Engineer: The target is an antitoxin from Spirosoma: MSIMENLTMNEFRRQVGEYINQTYYAEKAFVLTKGEKKVAALVPMAMLNRMTELEAFYAQTLADKTPINSSDSEATETNQEAAS

The starting minibinder is: NYLKFEESYDEKIKDIEIGNLSVTFEIFRLKGKDKNGKPAYFPVQIPIVRRKGEEDEPLPVLFHVSPPASNEEELEEEYRKNSRKIIRIIKLLQ

All structures and outcomes here are computed predictions, not measurements.

Round 1 is P67E, in a binder loop whose contacts are unknown because the starting design has no reliable pose. Good idea or bad idea for binding?

Analyst: Good idea; predicted affinity rises, and the edit is kept. E67 hydrogen-bonds to target Y24. A proline side chain cannot do that, though freeing the loop's backbone may also help.

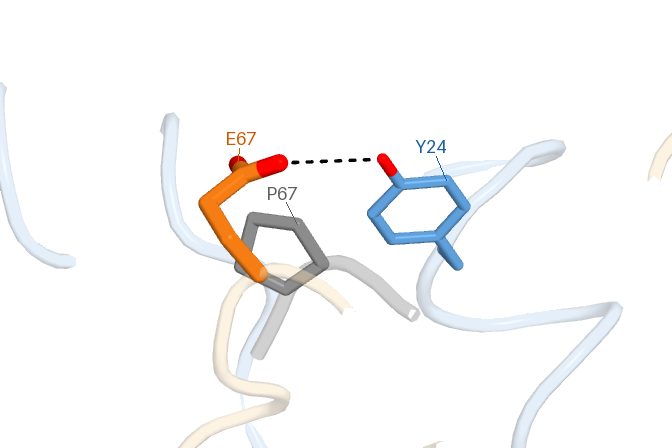
P67E beside target Y24, with the old side chain gray, the new one orange and target residues blue. In every panel, a dashed line is a polar contact in that particular model; a bond that most other predictions lack is treated as absent in the text.

Engineer: Binder H64, on the fourth strand, rests against target M45 and L48. Does H64W favor or disfavor binding?

Analyst: It strongly favors predicted binding, so we carry it forward. W64 retains those neighbors and adds target V43, while binder Y2 picks up target Q22. The larger, less polar ring probably covers this hydrophobic patch better.

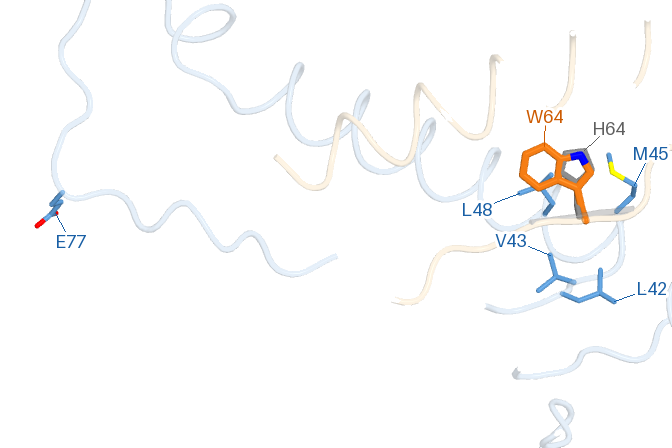
H64W with target L42, V43, M45 and L48.

Engineer: Next come Y2H and P47L. Binder Y2 lies against target N21, Q22 and Y25, and P47 grazes target V39 and A40. Gain or loss?

Analyst: Seemingly a large loss: the prediction no longer places the binder with confidence. That leaves no contacts to explain it, and this pair alone cannot say which edit is responsible.

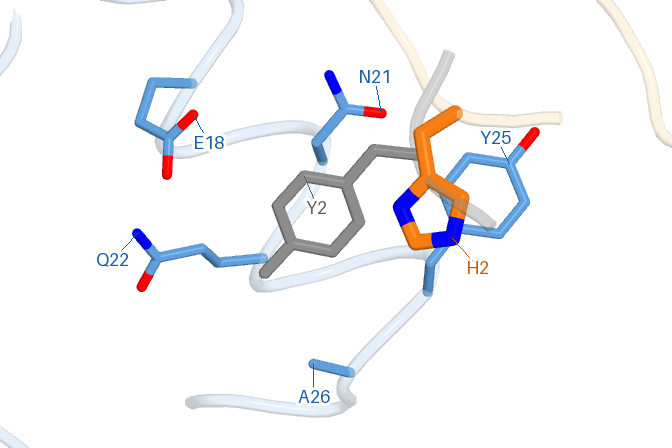
Y2H near target N21, Q22 and Y25, with the variant overlaid on the earlier pose.

Engineer: Binder E26 forms a salt bridge with target R13, and P47 is still at the fringe. How would E26R with P47F change the interaction?

Analyst: It is predicted to weaken it greatly, again leaving no dependable pose. Arginine would put a positive charge opposite target R13, and replacing proline could alter the binder's third strand. Either might be the cause.

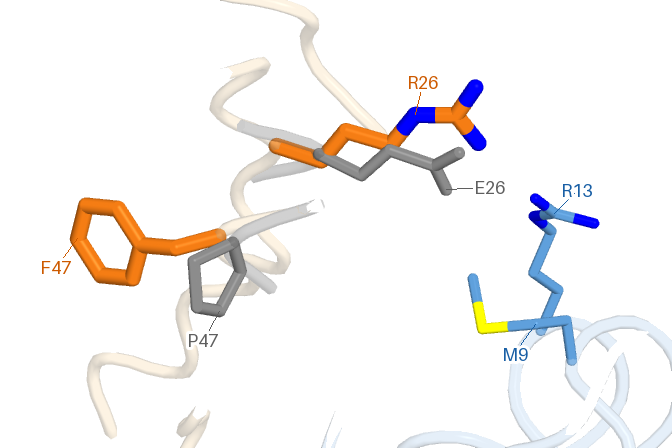
E26R and P47F with target M9 and R13, overlaid on the earlier pose.

Engineer: Now Y2H is paired with L62M. Y2 has the same neighbors as before, and binder L62 touches target M51. How does this compare with the best design so far?

Analyst: It is expected to bind comparably, and isn't adopted. H2 retains only target N21, while M62 reaches both target V43 and M51. Unless the edits offset each other, histidine is tolerated, which points to P47L as the likelier problem in round 3.

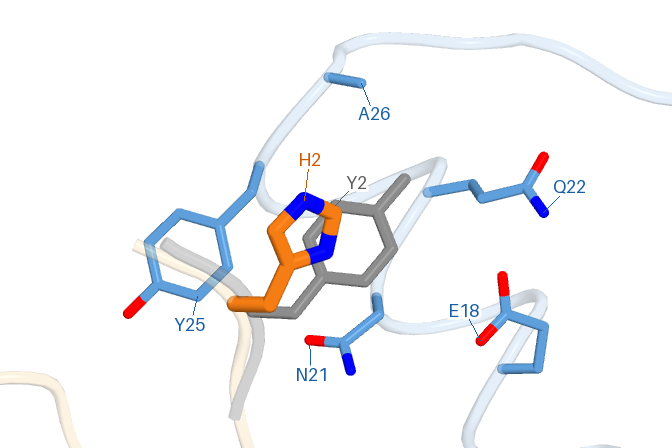
Y2H with target E18, N21, Q22 and Y25.

Engineer: Binder F5, on the first strand, sits against target G17 and N21. Does F5K enhance affinity?

Analyst: No, predicted affinity is comparable, so F5 stays. K5 finds no lasting partner. Binder L3 trades its hydrogen bond to target N21 for packing against G17 and I20, Y2 loses target Q22 and Y25, and binder K33 gains a backbone hydrogen bond to Y25. This edge seems able to rearrange and compensate.

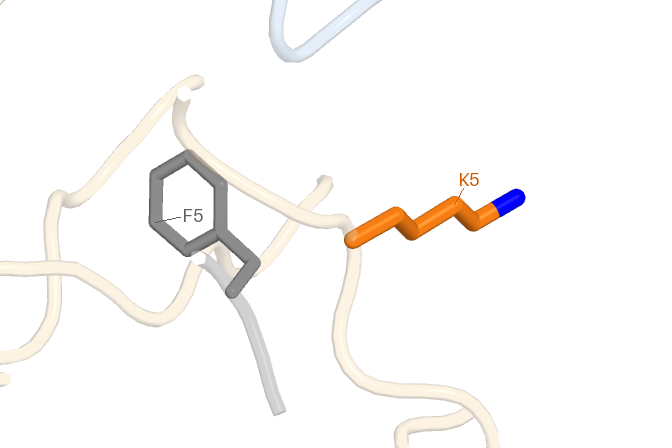
F5K, with the old binder overlaid on the new pose and no target residue close enough to draw.

Engineer: Binder E57 just brushes target K37, and V65 nestles among target I20, T23 and Y24. Is E57Q with V65N a good idea?

Analyst: A bad one; predicted binding drops sharply. Both new residues keep the same neighbors, though binder Y2 loses target Y25. Asparagine may be too polar for that largely hydrophobic spot, and glutamine removes a negative charge near K37, but their effects aren't separated.

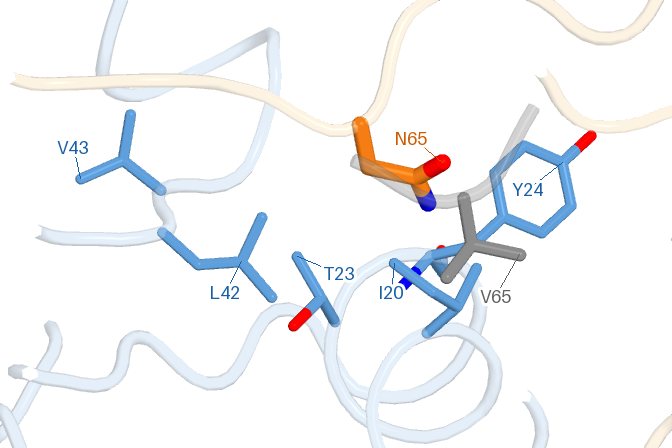
V65N among target I20, T23, Y24, L42 and V43.

Engineer: Binder F63 contacts target L32, A40, A41 and L42, and its backbone hydrogen-bonds to those of A41 and V43. Comment on how F63Q affects binding.

Analyst: It heavily disfavors binding in the prediction. The backbone pairing survives, but the side-chain packing disappears. Binder L62 and V65 gain target V43 and L42 respectively, while binder R50 comes near the like charge of target K34. Strand pairing apparently cannot make up for losing the hydrophobic ring.

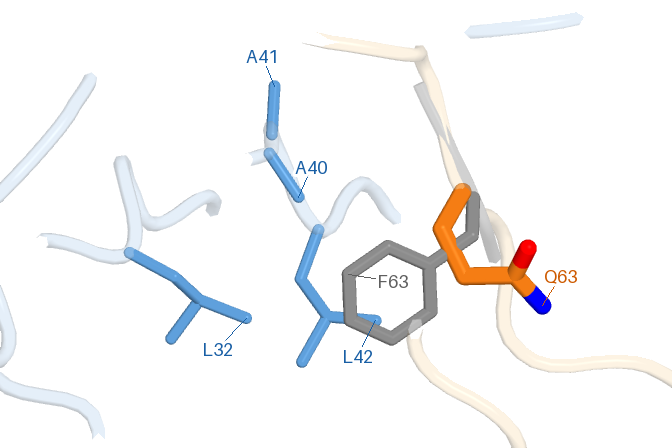
F63Q with target L32, A40, A41 and L42.

Engineer: Binder V61 meets the target through a backbone hydrogen bond with A41. Is V61Y a gain or a loss?

Analyst: A predicted loss. That bond remains and tyrosine adds no contact, while binder I46 lets go of target L32 and binder I48 of target V39. The bulkier ring may be displacing the binder's third strand.

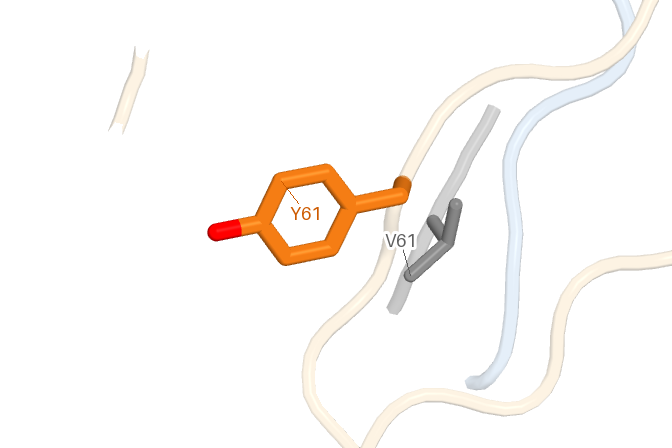
V61Y, with no target residue near enough to draw.

Engineer: Binder L30 leans on target V16 and I20, and P58 on target K37 and V39. What would L30S with P58D do to the interaction?

Analyst: It would be expected to weaken it. S30 hardly reaches its former partners, and D58 swaps packing for a salt bridge with K37. Binder D56 loses its hydrogen bond to that lysine, and binder Y2 and I48 lose target Q22 and V39 respectively. The new charge pair seems not to repay the lost packing.

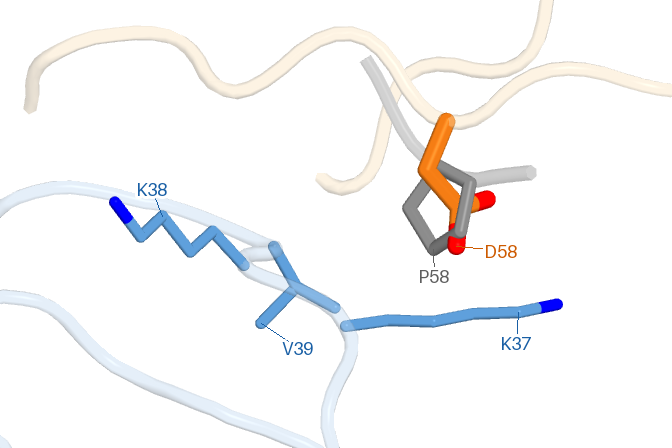
P58D beside target K37, K38 and V39.

Engineer: Binder W64 covers target V43, M45 and L48, and V65 meets target I20, T23 and Y24. After W64R and V65A, how does the binder compare with the best design so far?

Analyst: It is predicted to bind far worse, with no trustworthy pose. Putting a charge on one hydrophobic patch and shrinking the side chain on the next could both hurt; their shares are unknown.

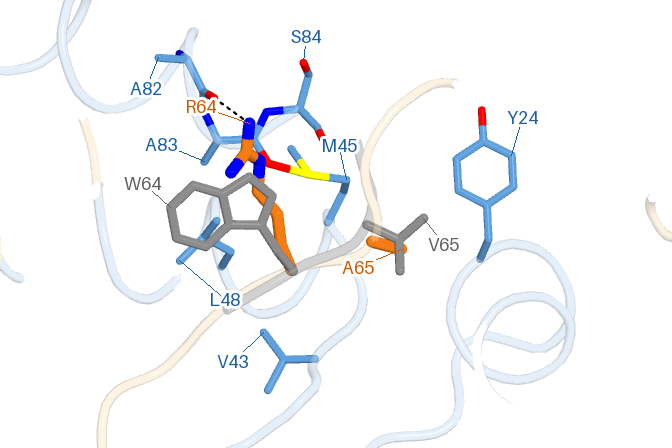
W64R and V65A with target Y24, V43, M45 and L48.

Engineer: Binder F28 touches target V16, and F63 occupies the site around target L32 and L42. Does F28Y with F63Y raise affinity?

Analyst: No, computed affinity is greatly diminished. Y28 adds target F12, and binder L30 and V65 gain contacts too. Y63, however, keeps only its backbone pairing and its packing against L42. Its hydroxyl may fit this nonpolar site poorly, although F28Y could contribute.

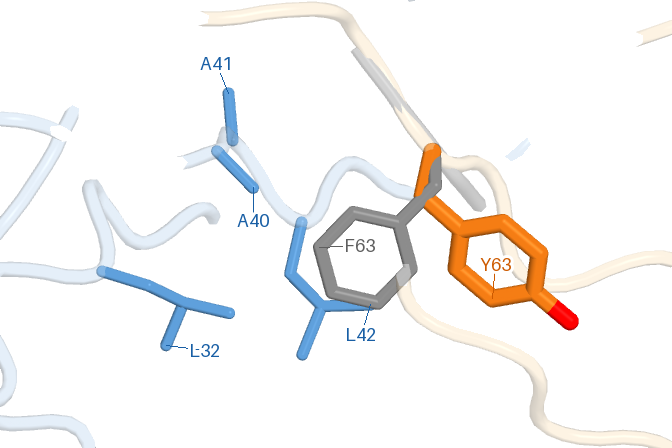
F63Y with target L32, A40, A41 and L42.

Engineer: Binder I46 contacts target F12 and L32, and E67 hydrogen-bonds to target Y24. I46V with E67P: good idea or bad?

Analyst: Neither, really. Predicted binding holds steady, and we keep I46 and E67. V46 retains F12 and exchanges L32 for target M9, while P67 only skims Y24. The hydrogen bond from round 1 thus looks dispensable here, perhaps because W64 now supports the interface or because valine compensates.

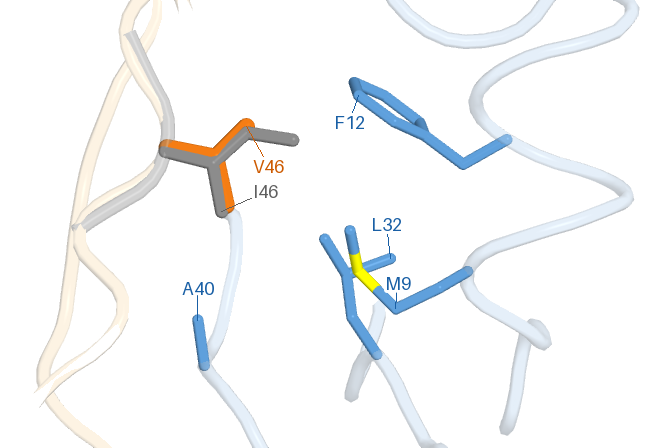
I46V with target M9, F12, L32 and A40.

Engineer: Back to binder F63, packed against target L32, A40, A41 and L42. Does F63L favor binding or disfavor it?

Analyst: It disfavors predicted binding, though less than glutamine does. L63 keeps the backbone pairing and its packing with A40 and L42, but not with L32 or A41. Binder L62 gains target L48. Leucine probably has suitable chemistry but too little reach.

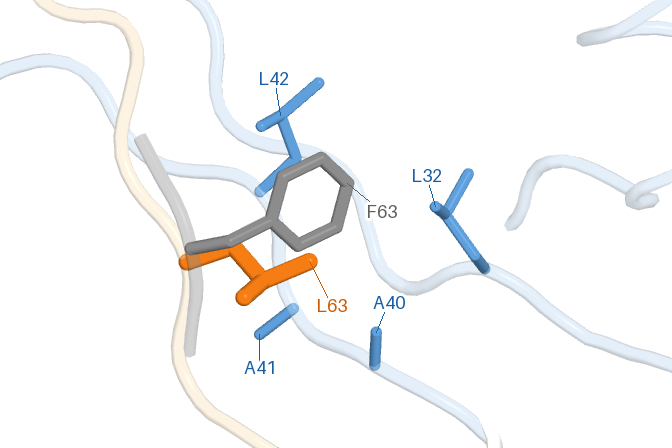
F63L with target L32, A40, A41 and L42.

Engineer: Binder Y2 rests on target N21, Q22 and Y25, whereas binder Y9 has no consistent target contact. Is Y2R with Y9E a gain or a loss?

Analyst: Seemingly a gain in predicted binding, and both edits are carried forward. R2 keeps N21 and forms a salt bridge with target E18, and binder V65 gains a backbone hydrogen bond with target V43. The charge pair is a plausible reason, but E9, though still without a partner, could act indirectly.

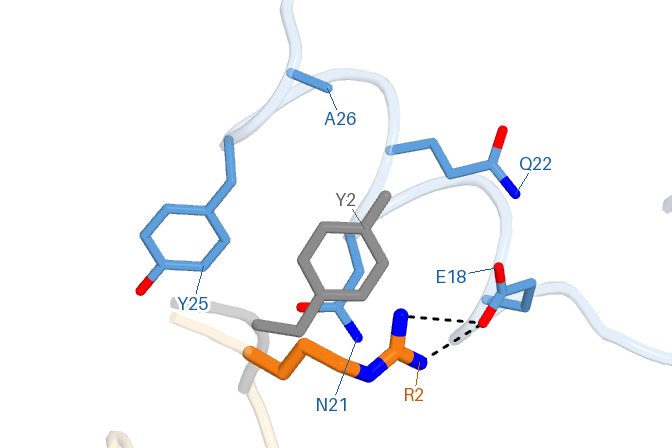
Y2R with target E18, N21, Q22 and Y25.

Engineer: Binder L62 contacts target M51 from the fourth strand. How would L62P change the interaction?

Analyst: It would weaken it, according to the prediction. P62 touches target V43 instead. Binder F5 and F28 gain contacts, but binder L30 and F42 lose target I20, and F42 also loses Y24. Methionine seemed acceptable here, so proline's restricted backbone may be distorting the strand.

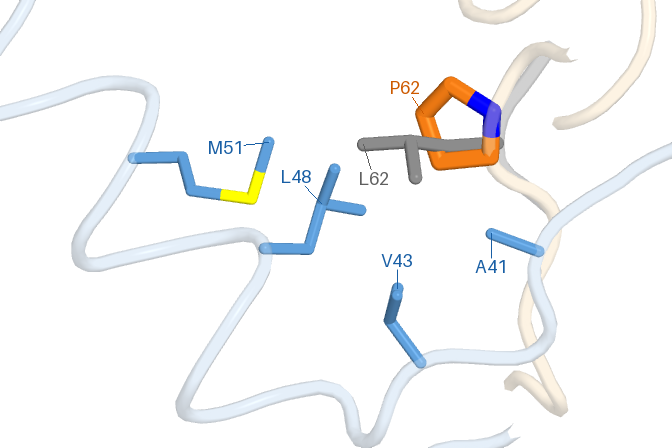
L62P with target A41, V43, L48 and M51.

Engineer: Binder V65 sits among target I20, T23 and Y24 and now bonds to the backbone of V43. How does V65P compare with the best design so far?

Analyst: It is expected to bind worse. P65 keeps the packing but lacks an amide hydrogen, and the backbone bond is gone. Despite some new contacts elsewhere, binder W64 loses target V43 and binder N1 loses target Y25. Proline probably disturbs the end of the strand pairing.

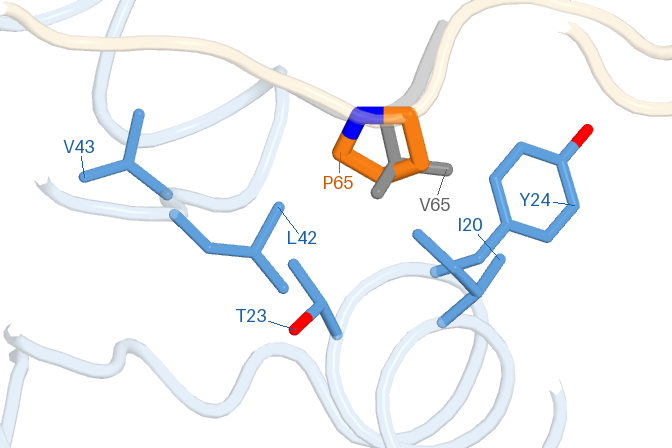
V65P among target I20, T23, Y24, L42 and V43.

Engineer: Binder I46 now touches target M9, F12 and L32, and F63 still spans target L32, A40, A41 and L42. Does I46R with F63L enhance affinity?

Analyst: No, predicted affinity falls steeply and the pose becomes uncertain. F63L alone cost less, on a slightly different design, so a charge in the hydrophobic site at 46 likely adds to the damage.

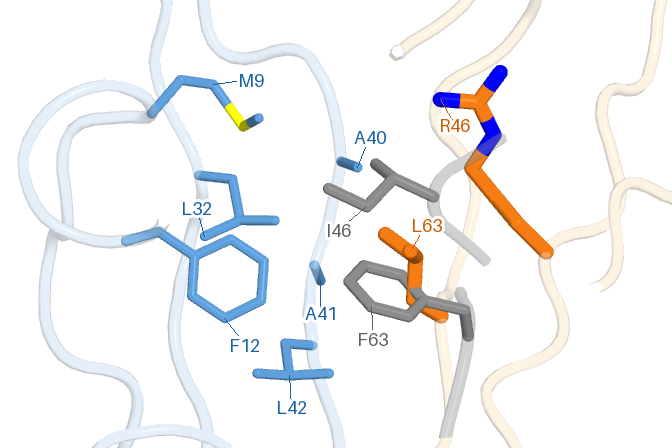
I46R and F63L with target M9, F12, L32, A40, A41 and L42.

Engineer: Which design comes out best overall?

Analyst: The one from round 15, carrying Y2R, Y9E, H64W and P67E. It has a confident modelled interface and is predicted to bind far better than the start.

Its sequence is: NRLKFEESEDEKIKDIEIGNLSVTFEIFRLKGKDKNGKPAYFPVQIPIVRRKGEEDEPLPVLFWVSEPASNEEELEEEYRKNSRKIIRIIKLLQ

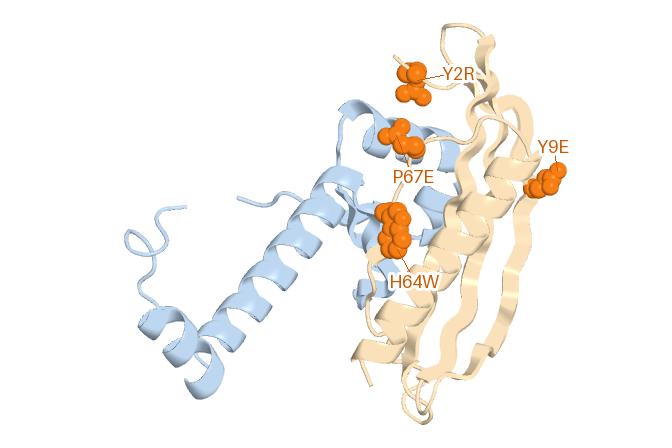
The final complex, with the target pale blue, the binder pale orange and side chains that differ from the start as orange spheres.

Engineer: What does this target want from a binder?

Analyst: The predictions favor backbone pairing with target A41 and V43 through binder positions 61, 63 and 65, surrounded by hydrophobic side chains. The clearest preferences are phenylalanine at 63, reaching target L32 and L42, and tryptophan at 64, over target V43, M45 and L48.

Valine suits 61 and 65, and leucine or methionine suits 62. Binder F28, L30, F42, V44 and I46 supply nonpolar cover for the target surface formed by M9, F12, V16, I20 and Y24. Around that core, binder R2, E26 and E57 pair with target E18, R13 and K37 respectively, though none of these bridges is tested alone. Positions 5 and 67 look more forgiving.

The predictions argue against proline at 62 or 65, tyrosine at 61, and smaller or more polar side chains at 63. On the weaker evidence of paired edits, they also discourage replacing binder P47 or P58, putting a positive charge opposite target R13, and placing polar or charged residues at binder positions 30, 46, 64 or 65.